Antibody Substitutions Against a Bacterial CRM Domain

The target is a bacterial CRM domain-containing protein, a family known for binding RNA. The binder is an antibody Fv, numbered sequentially along each chain, VH and VL.

Target sequence: MNAKKRSKLSSLSHHLDPLVFIGRGGVNDGVINSIEKNIEKYELIKVKFNDHKENKKELSKKISETLDCEVVKIIGHTLILYKENSDSEKRSIKV

Starting design: VH: QVQLQQSGPDVVRPGVSVKISCKGSGYTFDDSFMHWVKQSHAKSLEWIGVIFIAFDQLKYNQKFKGKAAITVDKSSSTAYLELARLTSEDSAIYYCASKNHLLGDYYWGQGTSVTVSS VL: DIVLTQSPATLSVTPGDSVSLSCRASQTVYNELHWYQQKSHESPRLLIKYASESVSGIPSRFSGSGSGTDFTLSINSVETEDFGMYFCQQVDDLPRTFGAGTKLELK

Folding the sequences together gives this model.
């Protein structure tokens, strides 16, 4: 992902509310499944760390590798994820 | 044009339940967050909870767990707030507020007054 | 829960005055703070989103500034229609929380 696209996605993400929350259970199968269904529909989503805050970078990398999605940024206790829908007619984000 | 139309005022006795409706129009109802907010006569605003409608993803303020229940009927584009076992402390104006996931702005309903008369 | 402390509780002004309303958060909320106006018997009206961003349909005399824990709503040249309550709301963490409000009233 080039710097211009990352910057635009970062700007768009500013107004998102979290769709997925990471609690004491960490990045478990439930969290992964929730991220997968939300990112498939909306392409750009915000995930909030309510726990495991000291491990944000490591857990974000795990999510990115597991779901083949991109980390747009990590700021405060939030993670911004992006995955372009391969079907252009289902795309929510138009760049 | 986005509109959130809430049900009319209720005056009820202690111990009963009420169910407030909030009908959304002018936007994609399923792709939105629906929030509920309580405003007591002391003017304080308290966030009750939220549902992300597409996936029925609920979060409650711990203070309102056991008091409030948020539900939706997608086919009628209507969200509901049910308040259980009412006391005089539940007398307030209750607002719904909607935000589309991608579009950013909040739109508020007109409010529903609940008065618990003992 | 994140506590928002608004000051002053009441601000008495003459139309044409410029004023500033304060909101302080008990921990950083970054820029995740909104300002609302509420007139008597009306629902809250969003004035400023994300600390400083304008909202369509809101007069330009309203502006917001600040980040982290200290936030300010400014009203340049108050008009008579501006009297009412002003609330801040943090949207960084759950539960979402509001300040107790500042009443803007005619002197």
């Amino acid at each position: 992902m080039n710097a211009k696209k990352r910057s635009k996605l970062s700007s768009l993400s500013h107004h998102l509310d979290p769709l997925v929350f990471i609690g004491r259970g960490g990045v478990n199968d439930g969290v992964i499944n929730s991220i997968e269904k939300n990112i498939e529909k909306y392409e750009l989503i915000k995930v909030k760390f309510n726990d495991h805050k000291e491990n944000k970078k490591e857990l974000s990398k795990k999510i990115s590798e597991t779901l083949d999605c991109e980390v747009v940024k990590i700021i405060g206790h939030t993670l911004i994820l992006y995955k372009e829908n391969s079907d252009s007619e289902k795309r929510s984000i138009k760049v | 044009q986005v509109q959130l139309q809430q049900s009319g005022p209720d005056v009820v006795r202690p111990g009963v339940s009420v169910k407030i409706s909030c009908k959304g129009s002018g936007y994609t109802f399923d792709d939105s967050f629906m929030h509920w907010v309580k405003q007591s006569h002391a003017k304080s605003l308290e966030w009750i909870g939220v549902i992300f409608i597409a996936f029925d993803q609920l979060k409650y303020n711990q203070k309102f767990k056991g008091k409030a229940a948020i539900t939706v009927d997608k086919s009628s584009s209507t969200a509901y707030l049910e308040l259980a076992r009412l006391t005089s402390e539940d007398s307030a104006i209750y607002y719904c507020a909607s935000k589309n996931h991608l579009l950013g702005d909040y739109y508020w309903g007109q409010g529903t007054s609940v008065t618990v008369s003992s | 829960d994140i506590v928002l402390t608004q000051s002053p509780a009441t601000l008495s002004v003459t139309p044409g005055d410029s004023v500033s309303l304060s909101c302080r958060a008990s921990q950083t909320v970054y820029n995740e703070l909104h300002w609302y106006q509420q007139k008597s018997h009306e629902s809250p009206r969003l004035l400023i989103k994300y600390a400083s961003e304008s909202v369509s349909g809101i007069p330009s005399r309203f502006s917001g500034s600040g980040s982290g824990t200290d936030f300010t709503l400014s009203i340049n040249s108050v008009e008579t229609e501006d009297f009412g309550m002003y609330f801040c709301q943090q949207v960084d963490d759950l539960p979402r929380t509001f300040g107790a409000g500042t009443k803007l009233e005619l002197k």

The site on the target spans helix residues H14, K37, N38, K41 and Y42, strand residues including F21, L44 and K48, and loop residues including H15, L16, D17, L19, S92 and I93. Every binding outcome here rests on a computed assessment of a predicted structure, with nothing measured. Each round alters the current lead, initially the starting design, and is compared with it.

1. Q: VH D31, in CDR-H1, forms a salt bridge with target K41 and rests against target Y42, hydrogen-bonding to it. What does VH D31N do? A: Computed binding goes down sharply, so the starting design stays. The complex cannot be modelled reliably. Asparagine keeps the size but lacks the charge, which may matter beside a lysine.

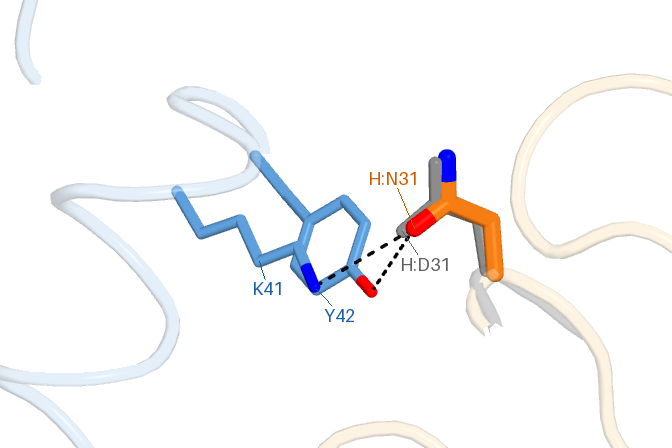
VH D31N near target K41 and Y42, with the old side chain gray, the new one orange and target residues blue. These views use one predicted model apiece and draw its polar contacts as dashes; a bond that most other predictions lack is treated as absent in the text.

2. Q: VH L58 has no consistent target contact, while VH H101 in CDR-H3 lies against target L16, L19 and Y42 and hydrogen-bonds to the L44 backbone. How does VH L58I + H101Y fare? A: Computed binding goes up greatly, and the pair becomes the current lead. VH Y101 keeps the same partners and I58 stays uninvolved, while VL contacts with target G76 and K48 are lost. A larger ring may fill this hydrophobic patch better, though this round cannot separate the substitutions.

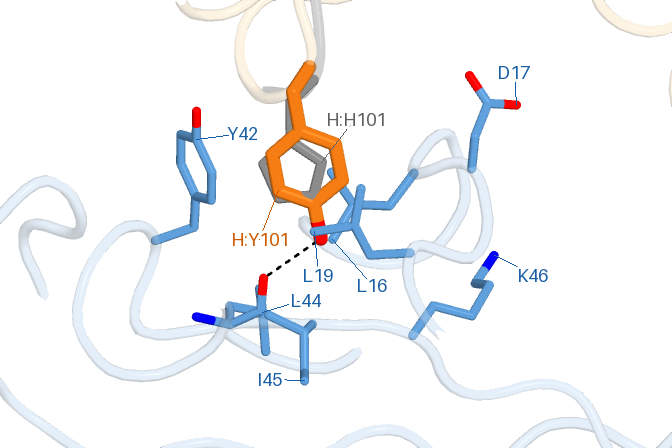
VH H101Y among target L16, L19, Y42 and L44.

3. Q: VH Y101 now occupies that patch and bonds to the target L44 backbone. What follows from VH Y101H, with I58 retained? A: Computed binding goes down steeply, and no dependable pose emerges. This isolates the tyrosine as important to the previous gain, and it stays.

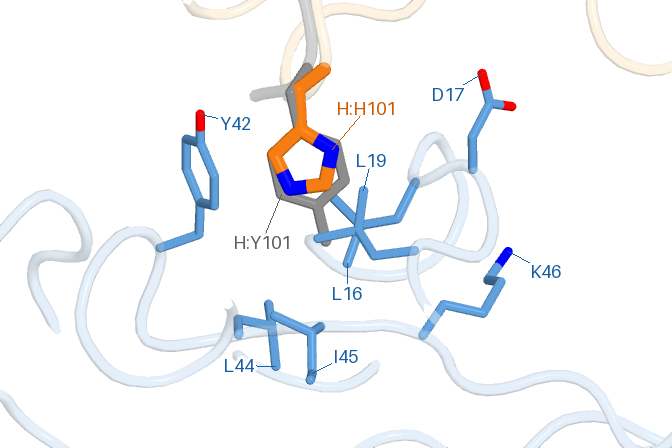
VH Y101H beside target L16, L19, Y42 and L44.

4. Q: VH K99 in CDR-H3 makes a salt bridge with target D17 and bonds to the H15 backbone; VL E53 in CDR-L2 also hydrogen-bonds to target H15. What about VH K99H + VL E53Q? A: Computed binding goes down, and both are dropped. VH H99 hydrogen-bonds to target D17, VL Q53 switches to target H14, and VL Y50 loses its bond to target H15. A mostly neutral histidine is probably a poorer partner for aspartate, but either substitution could be responsible.

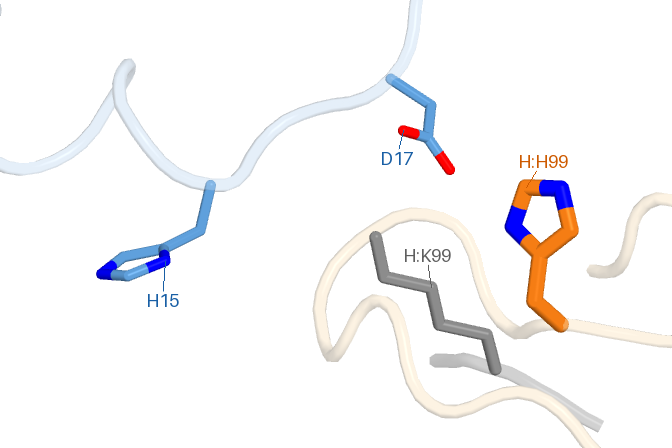
VH K99H with target H15 and D17.

5. Q: VH F52, in CDR-H2, sits against target L19 and Y42. What is the effect of VH F52Y? A: The lead stands, as computed binding goes down heavily. The model finds no trustworthy arrangement. Perhaps this greasy spot has neither room nor a partner for the added hydroxyl.

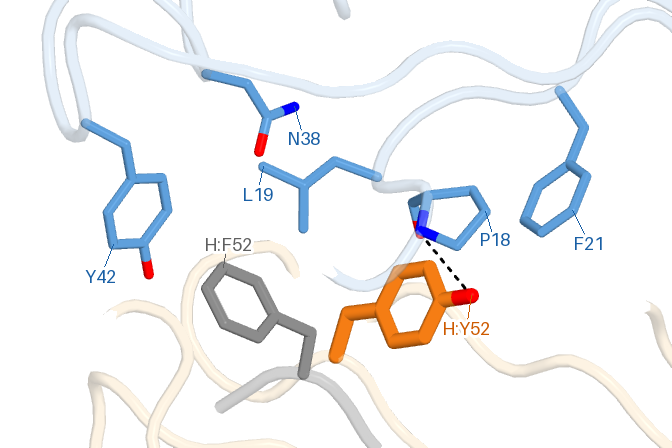
VH F52Y near target L19, N38 and Y42.

6. Q: VH F55 in CDR-H2 lies along target K37, N38 and K41, and VH L102 in CDR-H3 touches target Y42. Where does VH F55E + L102F take the design? A: Computed binding goes down a long way, and the pair is discarded. VH F102 extends to target L16, S92 and I93, but E55 retains only K37. Lost coverage of the helix is a plausible cause.

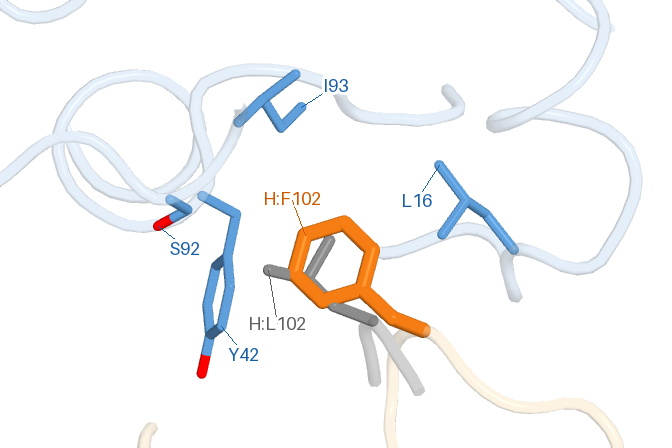
VH L102F among target L16, Y42, S92 and I93.

7. Q: VH L102 touches target Y42, while VL Y50 in CDR-L2 leans on target H15 and bonds to its backbone. What comes of VH L102I + VL Y50L? A: Neither is kept, because computed binding goes down. VH I102 still meets target Y42 and adds a backbone hydrogen bond to H15, while VL L50 shifts to target H14. Losing the tyrosine's hold may outweigh the new bond.

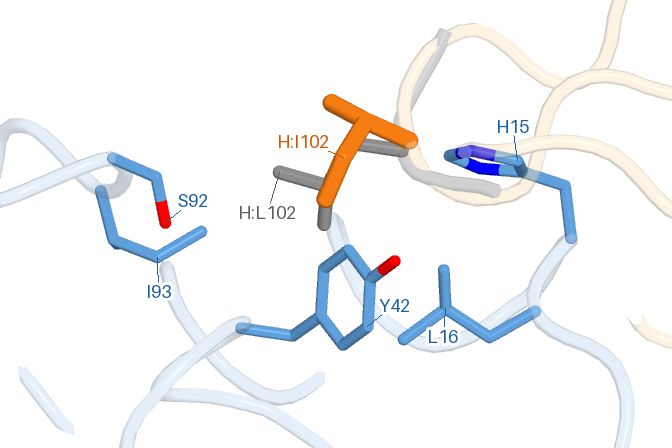
VH L102I near target H15, L16 and Y42.

8. Q: VH K99 pairs with target D17, and VH Y101 joins the hydrophobic patch to the target L44 backbone. How does VH K99H + Y101F compare? A: Computed binding goes down drastically, leaving the lead unchanged. The pose is too uncertain to read. Removing the lysine's charge and the tyrosine's hydroxyl may loosen CDR-H3, though their shares are unknown.

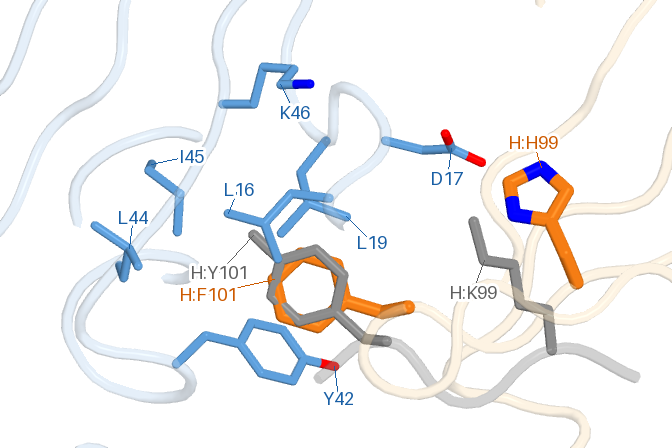
VH Y101F + K99H near target D17, L19, Y42 and L44.

9. Q: VH F52 covers target L19 and Y42. What happens with VH F52V? A: Computed binding goes down, so phenylalanine stays. Valine only grazes target L19, and new contacts elsewhere with target D17, P18 and S34 do not compensate. With round 5, this suggests a need for a large, wholly nonpolar side chain.

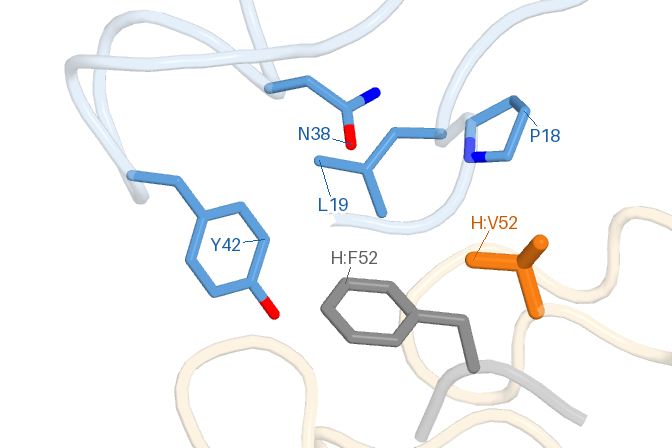
VH F52V beside target L19 and Y42.

10. Q: VH L102 rests on target Y42. What does VH L102F do alone? A: Computed binding goes up, giving a new current lead. The ring reaches target L16, S92 and I93 as well as Y42, probably burying more surface, and VH F55 also gains contact with Y42. This points to VH F55E as the liability in round 6.

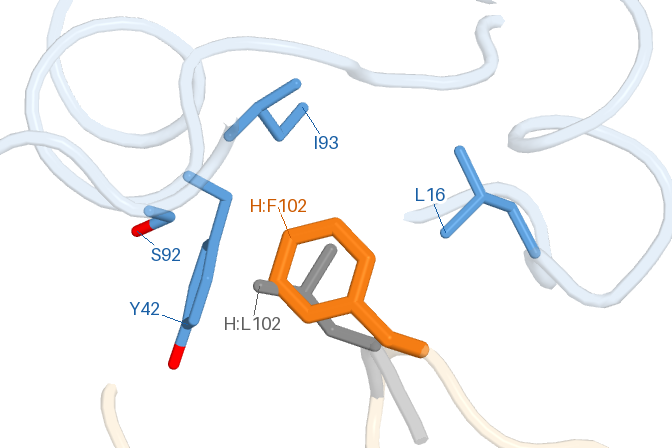
VH L102F with target L16, Y42, S92 and I93.

11. Q: VH I53 makes no lasting target contact, and VH F55 spans target K37, N38, K41 and Y42. How does VH I53V + F55E turn out? A: Computed binding goes down severely, and both are set aside. VH E55 forms a salt bridge with target K37 but gives up the other partners, while V53 remains uninvolved. An exposed charge pair seems a poor trade for broad ring contact, consistent with round 6.

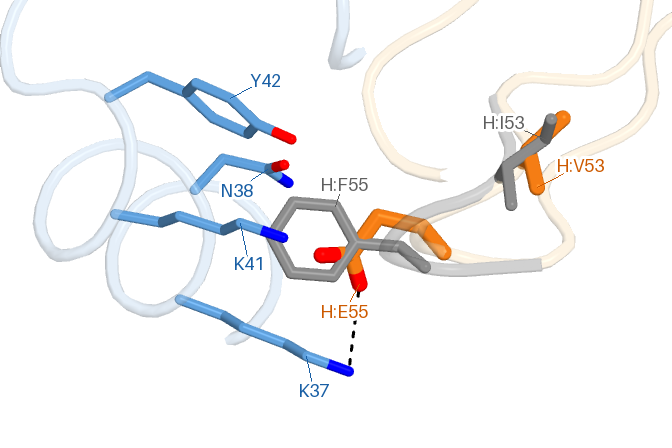
VH F55E + I53V near target K37, N38, K41 and Y42.

12. Q: VH F55 covers that same stretch of helix, and VL D93 in CDR-L3 just brushes target K48. What results from VH F55L + VL D93S? A: The lead holds, since computed binding goes down. VH L55 keeps target K37, N38 and K41 but misses Y42, and VL S93 remains marginal. Leucine's shorter reach may be the cause, although the lost VL charge could contribute.

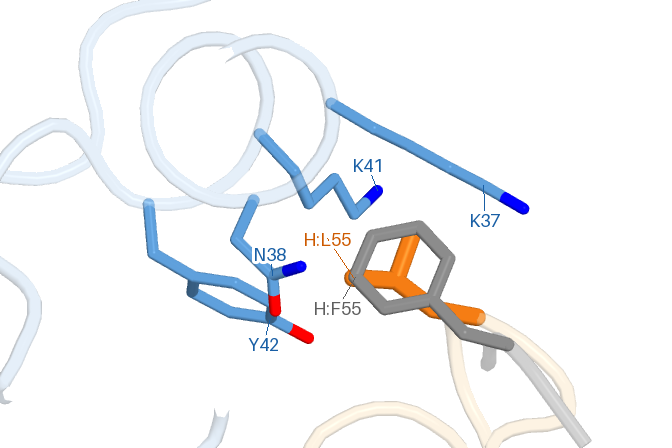
VH F55L beside target K37, N38, K41 and Y42.

13. Q: In the current lead, VH D31 touches target Y42 and hydrogen-bonds to it. What does VH D31E bring? A: Computed binding goes down sharply, with no credible pose, so aspartate remains. Glutamate preserves the charge but is longer. Together with round 1, this implies that both length and charge matter.

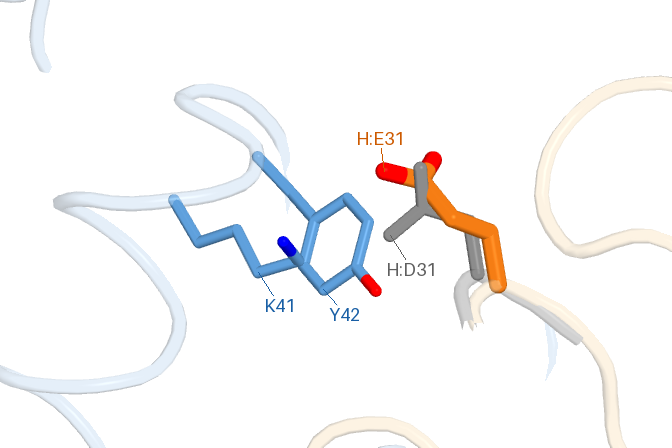
VH D31E near target K41 and Y42.

14. Q: VH Y101 contacts target L16, L19, Y42 and the L44 backbone, while the framework residue VL K49 skims target H15. What about VH Y101V + VL K49T? A: Computed binding goes down by a wide margin, and neither carries forward. VH V101 keeps only target Y42, VL T49 has no consistent contact, and VH F55 and Q57 lose contacts too. Emptying the hydrophobic patch is the likelier cause.

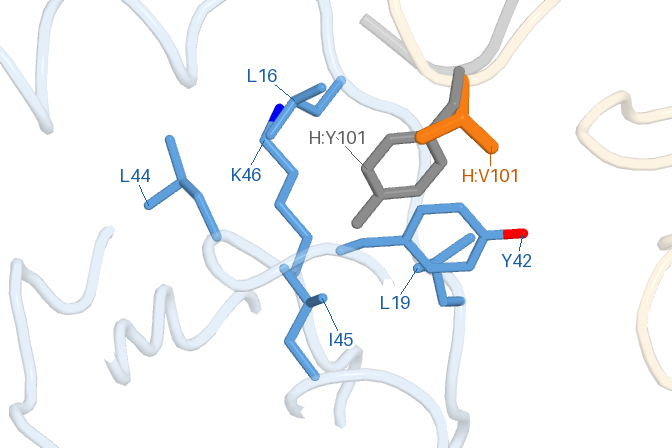
VH Y101V among target L16, L19, Y42 and L44.

15. Q: VH F55 lies across target K37, N38, K41 and Y42. How does VH F55Y fare? A: Phenylalanine stays, for computed binding goes down steeply. Tyrosine touches the same residues, so the contacts do not explain the drop.

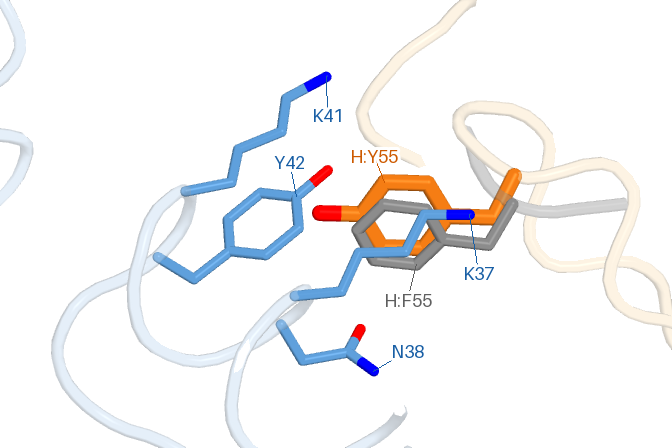
VH F55Y with target K37, N38, K41 and Y42.

16. Q: VL Y50 sits against target H15 and bonds to its backbone. What is the effect of VL Y50L alone? A: Computed binding goes down greatly, and the substitution is dropped. As in round 7, leucine meets target H14 instead. It offers neither a ring nor a hydroxyl, which probably costs the grip on H15.

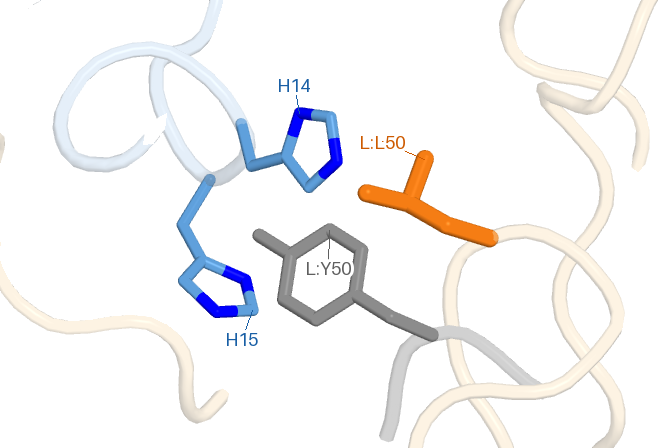
VL Y50L beside target H14 and H15.

17. Q: VH L103, in CDR-H3, makes only glancing contact with target H15. What does VH L103G do? A: Computed binding goes up, and this becomes the current lead. Glycine's contact is just as faint, so the interface offers no clear explanation. Its flexibility might help the loop settle.

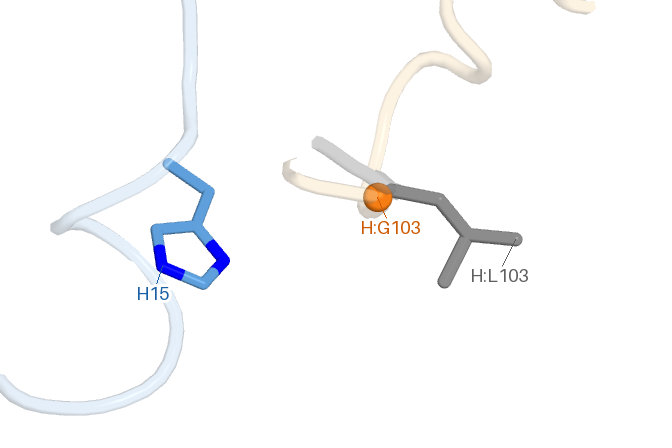
VH L103G near target H15.

The best design overall carries VH L58I + H101Y + L102F + L103G. Its computed binding is far above that of the starting design, and its interface is predicted with confidence.

Final design: VH: QVQLQQSGPDVVRPGVSVKISCKGSGYTFDDSFMHWVKQSHAKSLEWIGVIFIAFDQIKYNQKFKGKAAITVDKSSSTAYLELARLTSEDSAIYYCASKNYFGGDYYWGQGTSVTVSS VL: DIVLTQSPATLSVTPGDSVSLSCRASQTVYNELHWYQQKSHESPRLLIKYASESVSGIPSRFSGSGSGTDFTLSINSVETEDFGMYFCQQVDDLPRTFGAGTKLELK

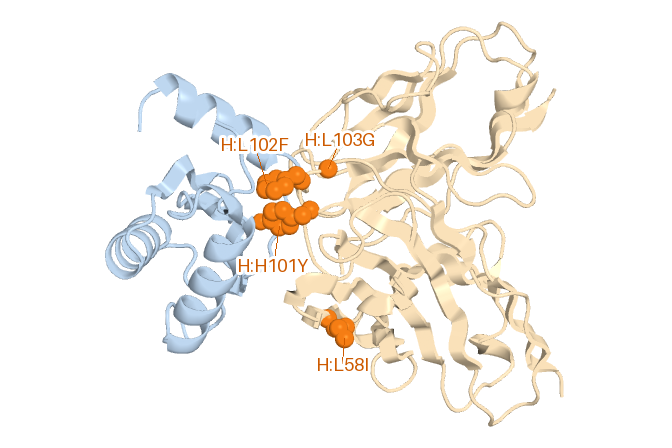
The whole final complex, with the target pale blue, the binder pale orange and side chains that differ from the start as orange spheres.

What, then, does this target want from a binder? The predictions favor aromatic side chains around target L16, L19 and Y42: tyrosine at VH 101, also bonding to the target L44 backbone, and phenylalanine at VH 52 and VH 102, the latter reaching target S92 and I93. They favor another phenylalanine at VH 55, along the target helix from K37 to Y42, and glycine over leucine at VH 103.

Among polar contacts, they favor a short acid at VH 31 for target Y42 and tyrosine at VL 50 for target H15. Target D17 keeps salt bridges with VH K99 and VL R96, although neither was changed alone.

The models argue against shrinking the interface rings, adding a hydroxyl at VH 52 or VH 55, neutralizing or lengthening VH D31, and trading the ring at VH 55 for an acid, even with target lysines nearby.